User: The target is small ubiquitin-related modifier 1 from Euphyllophyta.

Target sequence: MSAAGEEDKKPAGGEGGGAHINLKVKGQDGNEVFFRIKRSTQLKKLMNAYCDRQSVDMNAIAFLFDGRRLRGEQTPDELEMEDGDEIDAMLHQTGGCLPA

Starting nanobody: QVQLVESGGGVVQPGRSLRLSCAASGFTRPPSPMGWYRQAPGKQRELVARIEIKSGSTNYADSVKGRFTISRDNSKNTMYLQMNSLKPEDTAVYYCAAEQIISSDMYQGYWGQGTQVTVSS

Structure prediction before any mutation:
Amino acid sequence: MSAAGEEDKKPAGGEGGGAHINLKVKGQDGNEVFFRIKRSTQLKKLMNAYCDRQSVDMNAIAFLFDGRRLRGEQTPDELEMEDGDEIDAMLHQTGGCLPA
Amino acid sequence: QVQLVESGGGVVQPGRSLRLSCAASGFTRPPSPMGWYRQAPGKQRELVARIEIKSGSTNYADSVKGRFTISRDNSKNTMYLQMNSLKPEDTAVYYCAAEQIISSDMYQGYWGQGTQVTVSS
Repeated sequence: MSAAGEEDKKPAGGEGGGAHINLKVKGQDGNEVFFRIKRSTQLKKLMNAYCDRQSVDMNAIAFLFDGRRLRGEQTPDELEMEDGDEIDAMLHQTGGCLPA
Repeated sequence: QVQLVESGGGVVQPGRSLRLSCAASGFTRPPSPMGWYRQAPGKQRELVARIEIKSGSTNYADSVKGRFTISRDNSKNTMYLQMNSLKPEDTAVYYCAAEQIISSDMYQGYWGQGTQVTVSS
């Protein structure tokens, strides 16, 4: 009886594929950048946008969620992210010396 | 560099009016949606009014319907909040908020520093 789709579009989040969720990226300096992103979108888009805003090289930043390092190919759906979740952005050793 | 700068706050008596402005600069395209939020001491930030640039659609919190009007001057890239019949319960810091589309499936959000509105007899 629940009619998926027509209560539609009230707050995003919680619904399958295509729904947007709000994520906050928090830097080590306490700076916060806010994104609203579809759950199916590869996180590389968010990572690129964050780095552009902070004027830093993507290779210089590690993004963490629940203590795990994120990869650009991952999506919020794959990681079971929810609306309001936080991603930590941390500087790590300068380019070329990334751990494998 | 993106900025949202609020102005127009102040101290007024109940029943009076104020007009808030939010000047948006540094955006490569006009942001949409834009809106006003407010936060009273000890309370969570709440939506007051929102406007979409393309549709012109507006949305208001029930507590301000009929008293507040959100508008936008696209030529100045400035959003306004006309606040009429102000009440003590409208006392809060008012924040400008904006989103800008980054891709078909992602938006980046922005907040201003806030402007204080105090309604007291």

Reply: Every structure and binding verdict here comes from computation, not from experiment.

User: Numbering sequentially along each chain, what does Glu99→Val + Tyr107→Pro do in the binder's CDR3?

Reply: It is predicted to weaken binding greatly. Originally, Glu99 forms a salt bridge with target Arg36, while Tyr107 lies against target His20 and pairs backbones with Arg36. The variant has no reliable pose, but valine lacks the charge and proline the backbone NH that these interactions probably need.

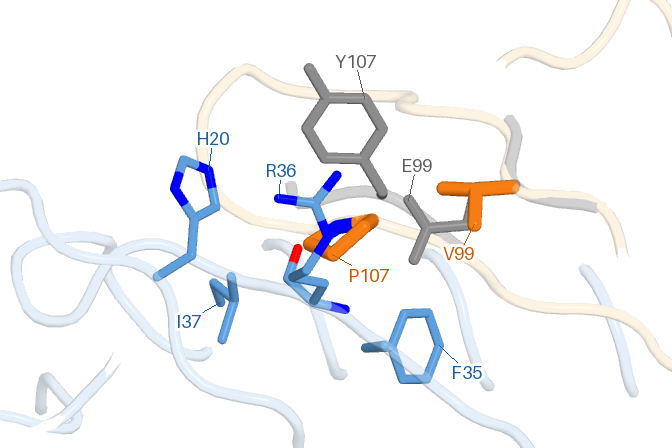
Tyr107→Pro and Glu99→Val are overlaid on the earlier pose near target His20 and Arg36, with old side chains gray, new ones orange and target residues blue. In every panel, a dashed line is a polar contact in that particular model; the text follows the consensus of the predictions, so the two can differ.

User: What about Ile102→Pro + Ser103→Arg + Asp105→Gly + Tyr110→Arg?

Reply: The calculation strongly disfavors it against the start and leaves its placement uncertain. Glycine cannot reproduce Asp105's salt bridge to target Lys45. The arginines replace residues near target Lys45 and Arg53, so repulsion may contribute too.

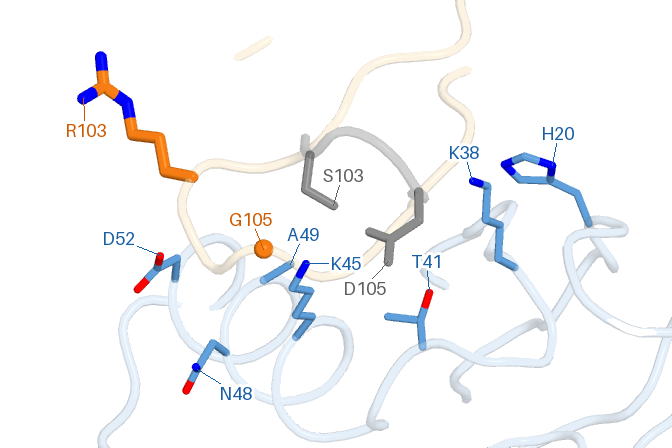
Asp105→Gly and Ser103→Arg are overlaid on the earlier pose near target Lys38, Thr41 and Lys45.

User: And Tyr107→Asp + Tyr110→Trp?

Reply: This is predicted to diminish binding sharply. The starting tyrosines rest against target His20, Arg36 and Arg53. Aspartate offers less packing surface and tryptophan needs more room, though without a dependable pose neither explanation is established.

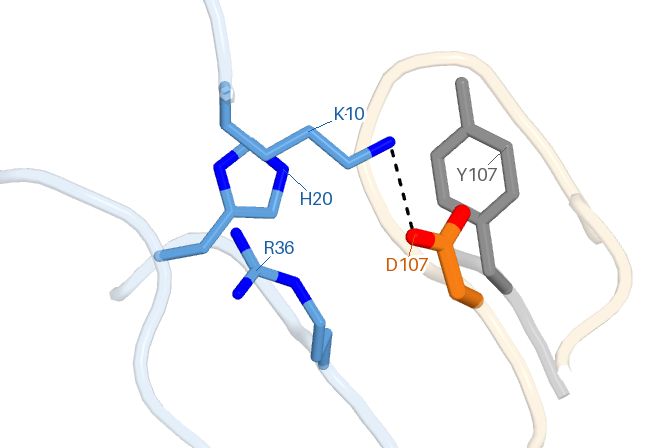
Tyr107→Asp is shown with target Lys10, His20 and Arg36.

User: How does Ser103→Asp + Asp105→Lys + Met106→Leu + Gln108→Asp fare?

Reply: It is disfavored by the calculation, so the start remains the running best. The new contacts are uncertain. Plausibly, Lys105 repels target Lys45, and Asp108 suits the nonpolar target Val33 and Phe35 less well than glutamine does.

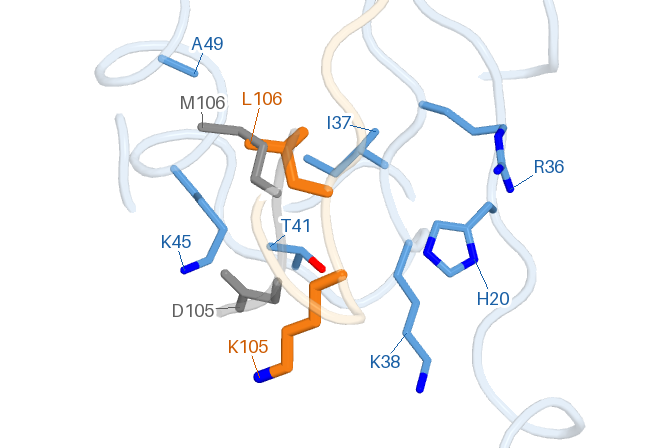
Met106→Leu and Asp105→Lys appear with target Ile37, Lys38 and Lys45.

User: What happens with Glu99→Phe + Gln100→His + Met106→Leu + Gln108→Lys?

Reply: The modelled interface deteriorates badly, and no trustworthy pose emerges. The acid that pairs with target Arg36 is removed, and a positive charge replaces the glutamine lying on target Val33 and Phe35. No single replacement can be blamed.

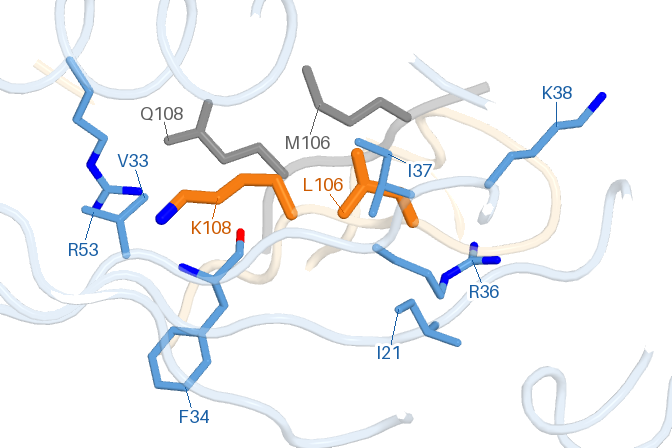
Met106→Leu and Gln108→Lys are overlaid on the earlier pose near target Val33, Ile37 and Arg53.

User: And Asp105→Gly + Gly109→Tyr?

Reply: Predicted binding weakens greatly from the start. Asp105's side chain, which engages target Thr41 and Lys45, disappears. Gly109 pairs backbones with target Phe34, and a bulky ring might disturb that, although the new geometry is unresolved.

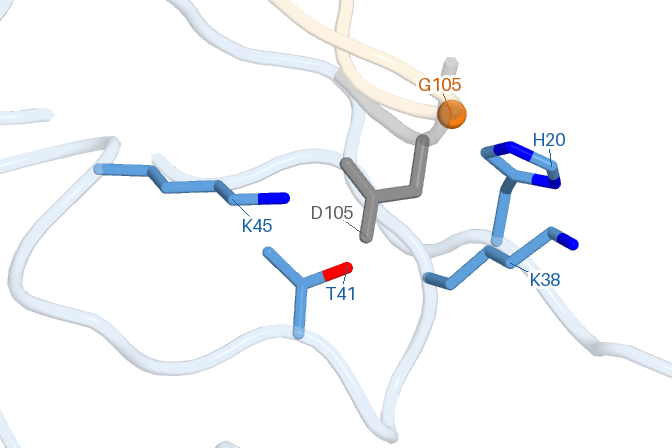
Asp105→Gly is shown with target Lys38, Thr41 and Lys45.

User: What about Met106→Trp + Tyr107→Asp?

Reply: It is heavily disfavored by the calculation. Met106 nestles among target Phe35, Ile37, Lys45 and Leu46, between a strand and a helix. Tryptophan may overfill that groove while aspartate gives up the neighboring aromatic packing, but there is no reliable pose to check.

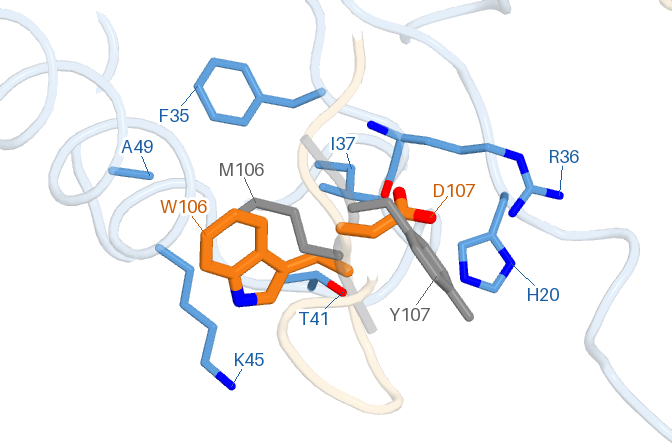
Met106→Trp and Tyr107→Asp appear with target Phe35, Arg36 and Ile37.

User: What does Pro33→Glu + Ile102→Asp do?

Reply: It is predicted to boost binding and becomes the running best. In CDR1, Pro33 has no lasting contact, whereas Glu33 forms a salt bridge with target Lys10. Asp102 grazes target Ala49, as isoleucine does, and also Lys45. Acids plausibly suit this basic surface. As the binder shifts, Asp105 trades its hydrogen bond to target Thr41 for a salt bridge with Lys38, and Gln108 hydrogen-bonds to target Arg53.

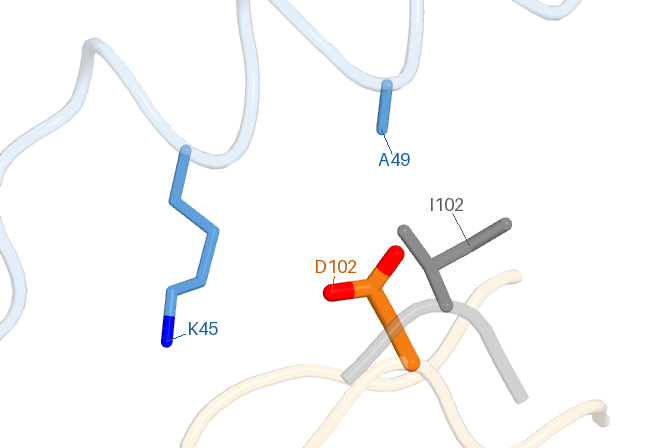
Ile102→Asp is shown with target Lys45 and Ala49.

User: From there, what about Lys54→Arg + Met106→Leu?

Reply: Predicted binding is essentially unchanged, and neither replacement is kept. Leucine touches the same groove residues as methionine, suggesting that either flexible or branched hydrophobic packing can serve. Binder position 54, in CDR2, stays unengaged.

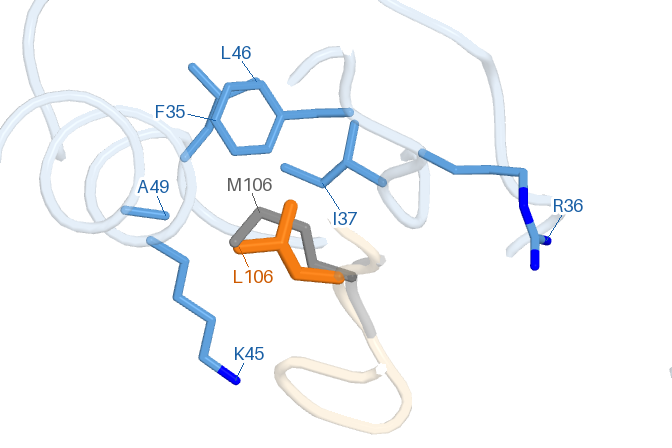
Met106→Leu appears with target Phe35, Ile37, Lys45 and Leu46.

User: And Met106→Leu + Gln108→Leu?

Reply: The modelled interface deteriorates relative to the running best. Leu108 lies against target Phe35, Ala49 and Arg53 but cannot make glutamine's hydrogen bond to Arg53. Binder Gly109 also loses a backbone bond to that arginine, and Leu106 misses target Leu46. These losses may outweigh the added packing.

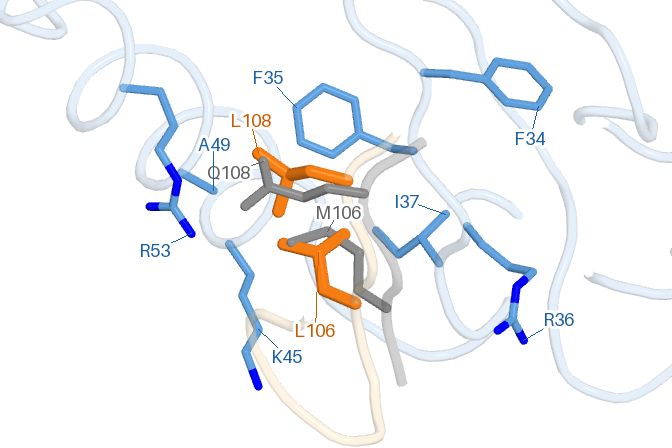
Met106→Leu and Gln108→Leu are shown with target Phe35, Ile37 and Arg53.

User: How does Lys54→Arg + Glu99→Phe + Ile101→Arg + Met106→Leu fare?

Reply: It is predicted to strengthen binding, and all four replacements carry forward. Phe99 packs against target Arg36 while binder Glu33 takes over the salt bridge, which may explain why losing Glu99 is tolerable here. Leu106 keeps the groove contacts, and neither new arginine steadily touches the target. Asp105 regains its bond to target Thr41 but loses the Lys38 salt bridge. The credit belongs to the combination.

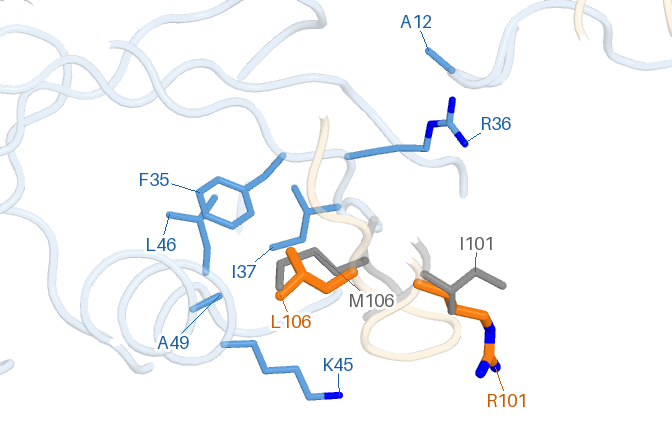
Met106→Leu and Ile101→Arg appear with target Phe35, Arg36, Ile37 and Leu46.

User: What about Pro30→Ile + Tyr107→Phe + Gln108→Leu + Gly109→Ala?

Reply: The calculation rates it about level with the running best, which stays. Phe107 retains the backbone pairing with target Arg36 but leaves His20. Leu108 adds contact with target Arg53, and Ala109 keeps its backbone bond while touching target Phe34 and Phe35. Binder position 30 remains unengaged. Small gains and losses may cancel.

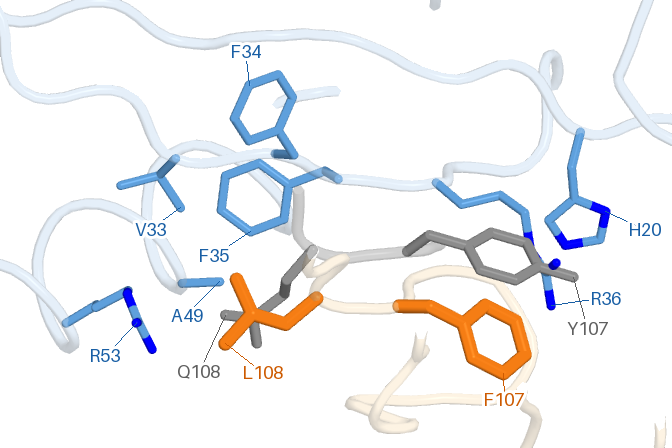
Tyr107→Phe and Gln108→Leu are shown with target His20, Phe35, Arg36 and Arg53.

User: And Gly109→Pro + Tyr110→Phe?

Reply: This design is predicted to diminish binding severely and cannot be placed reliably. Proline lacks an amide hydrogen and constrains the chain, so it probably disrupts Gly109's backbone pairing with target Phe34. Removing Tyr110's hydroxyl near target Arg53 seems milder, but is not tested alone.

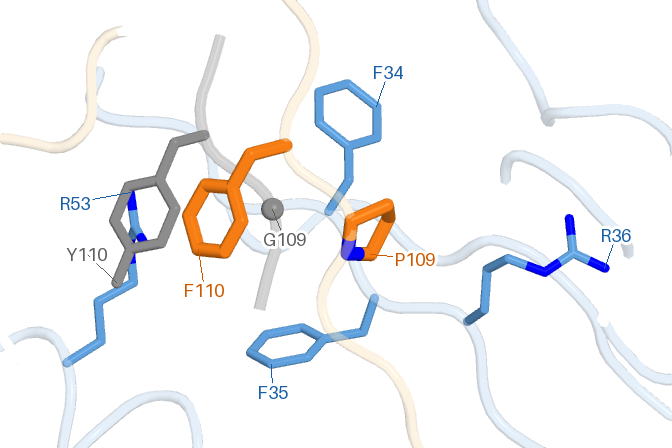
Gly109→Pro and Tyr110→Phe appear with target Phe34 and Arg53.

User: What happens with Asp102→Leu + Gln108→Leu?

Reply: The modelled interface improves, making this the running best. Leu102 brushes target Phe35 as well as Ala49, and Leu108 extends the packing from target Phe35 to Arg53. Framework Trp111 gains contact with target Asn22, while Tyr110 eases off target Arg53. Gln108 already lacks its hydrogen bond to that arginine in the parent design, so leucine may cost less here than before.

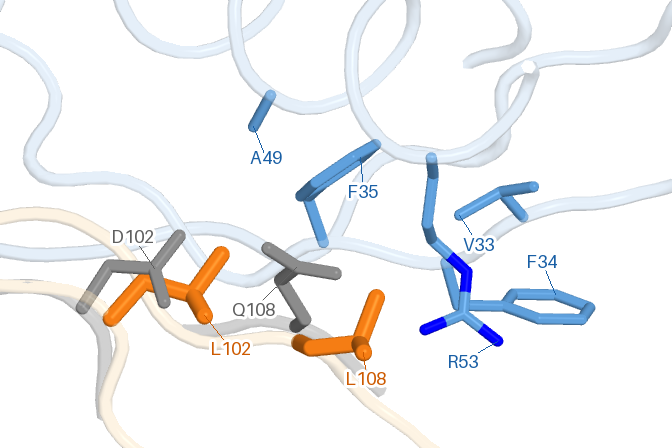
Gln108→Leu and Asp102→Leu are shown with target Phe35, Ala49 and Arg53.

User: What about Asp105→Tyr + Leu106→Ile?

Reply: It is predicted to weaken binding and is not kept. Tyr105 preserves the backbone bond to target Lys38 but loses the Thr41 hydrogen bond and Lys45 salt bridge. Ile106 stays in the groove without reaching target Lys45. The missing carboxylate is a likely cause, though isoleucine's different branching may contribute.

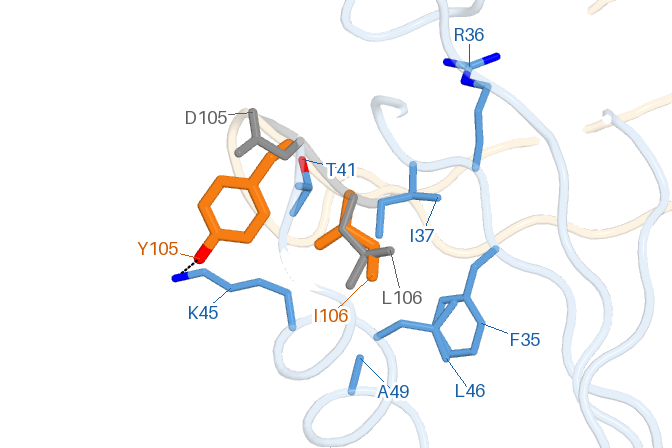
Asp105→Tyr and Leu106→Ile appear near target Ile37, Thr41 and Lys45, with the old binder overlaid on the new pose.

User: And Glu33→Gln + Tyr107→Gln + Gly109→Trp + Tyr110→Gln?

Reply: The calculation strongly disfavors it. Gln107 and Trp109 keep their backbone bonds, but target Arg36 loses both its salt bridge with Glu33 and its packing with Phe99. That loss plausibly outweighs a new hydrogen bond between binder Gln100 and target Arg53.

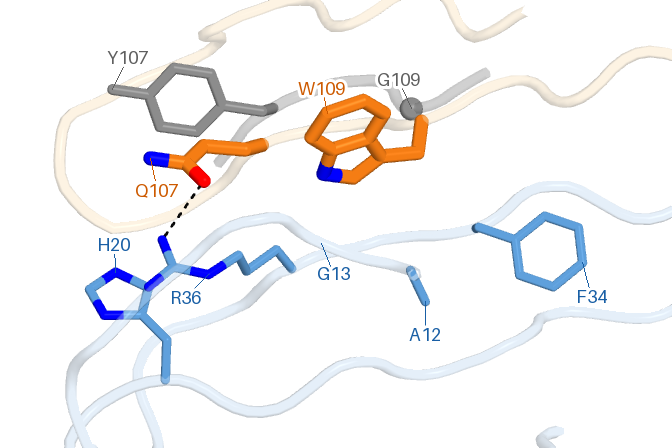
Tyr107→Gln and Gly109→Trp are shown with target His20, Phe34 and Arg36.

User: Which design is best overall, and what does this target want?

Reply: The best carries Pro33→Glu + Lys54→Arg + Glu99→Phe + Ile101→Arg + Ile102→Leu + Met106→Leu + Gln108→Leu. It is predicted to bind far better than the start, with a confidently modelled interface.

Its sequence: QVQLVESGGGVVQPGRSLRLSCAASGFTRPPSEMGWYRQAPGKQRELVARIEIRSGSTNYADSVKGRFTISRDNSKNTMYLQMNSLKPEDTAVYYCAAFQRLSSDLYLGYWGQGTQVTVSS

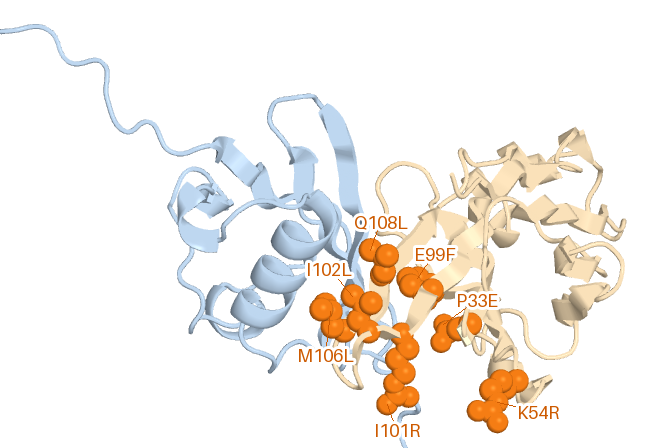
The whole complex shows the target in pale blue and the binder in pale orange, with side chains that differ from the start as orange spheres.

The predictions favor a CDR3 lying along the target's strand, with binder positions 105, 107 and 109 pairing backbones with target Lys38, Arg36 and Phe34. They favor aspartate at 105 for target Thr41 and Lys45, leucine or methionine at 106 for the groove, and an aromatic ring at 107. Leucine at 108 suits target Phe35 and Arg53 in some backgrounds, and glycine or alanine fits at 109.

Around this core, binder Glu33 and Phe99 offer target Arg36 an acid and a ring, although binder Arg50 leaves a like charge nearby. In the framework, Trp111 rests against target Asn22 and Phe34, and Arg45 forms a salt bridge with target Asp83.

Since all replacements come in combinations, the warnings are inferences. The predictions favor keeping the acid at binder position 105 and avoiding proline at 107 or 109, aspartate at 107, charge at 108, and large rings at 106 or 109.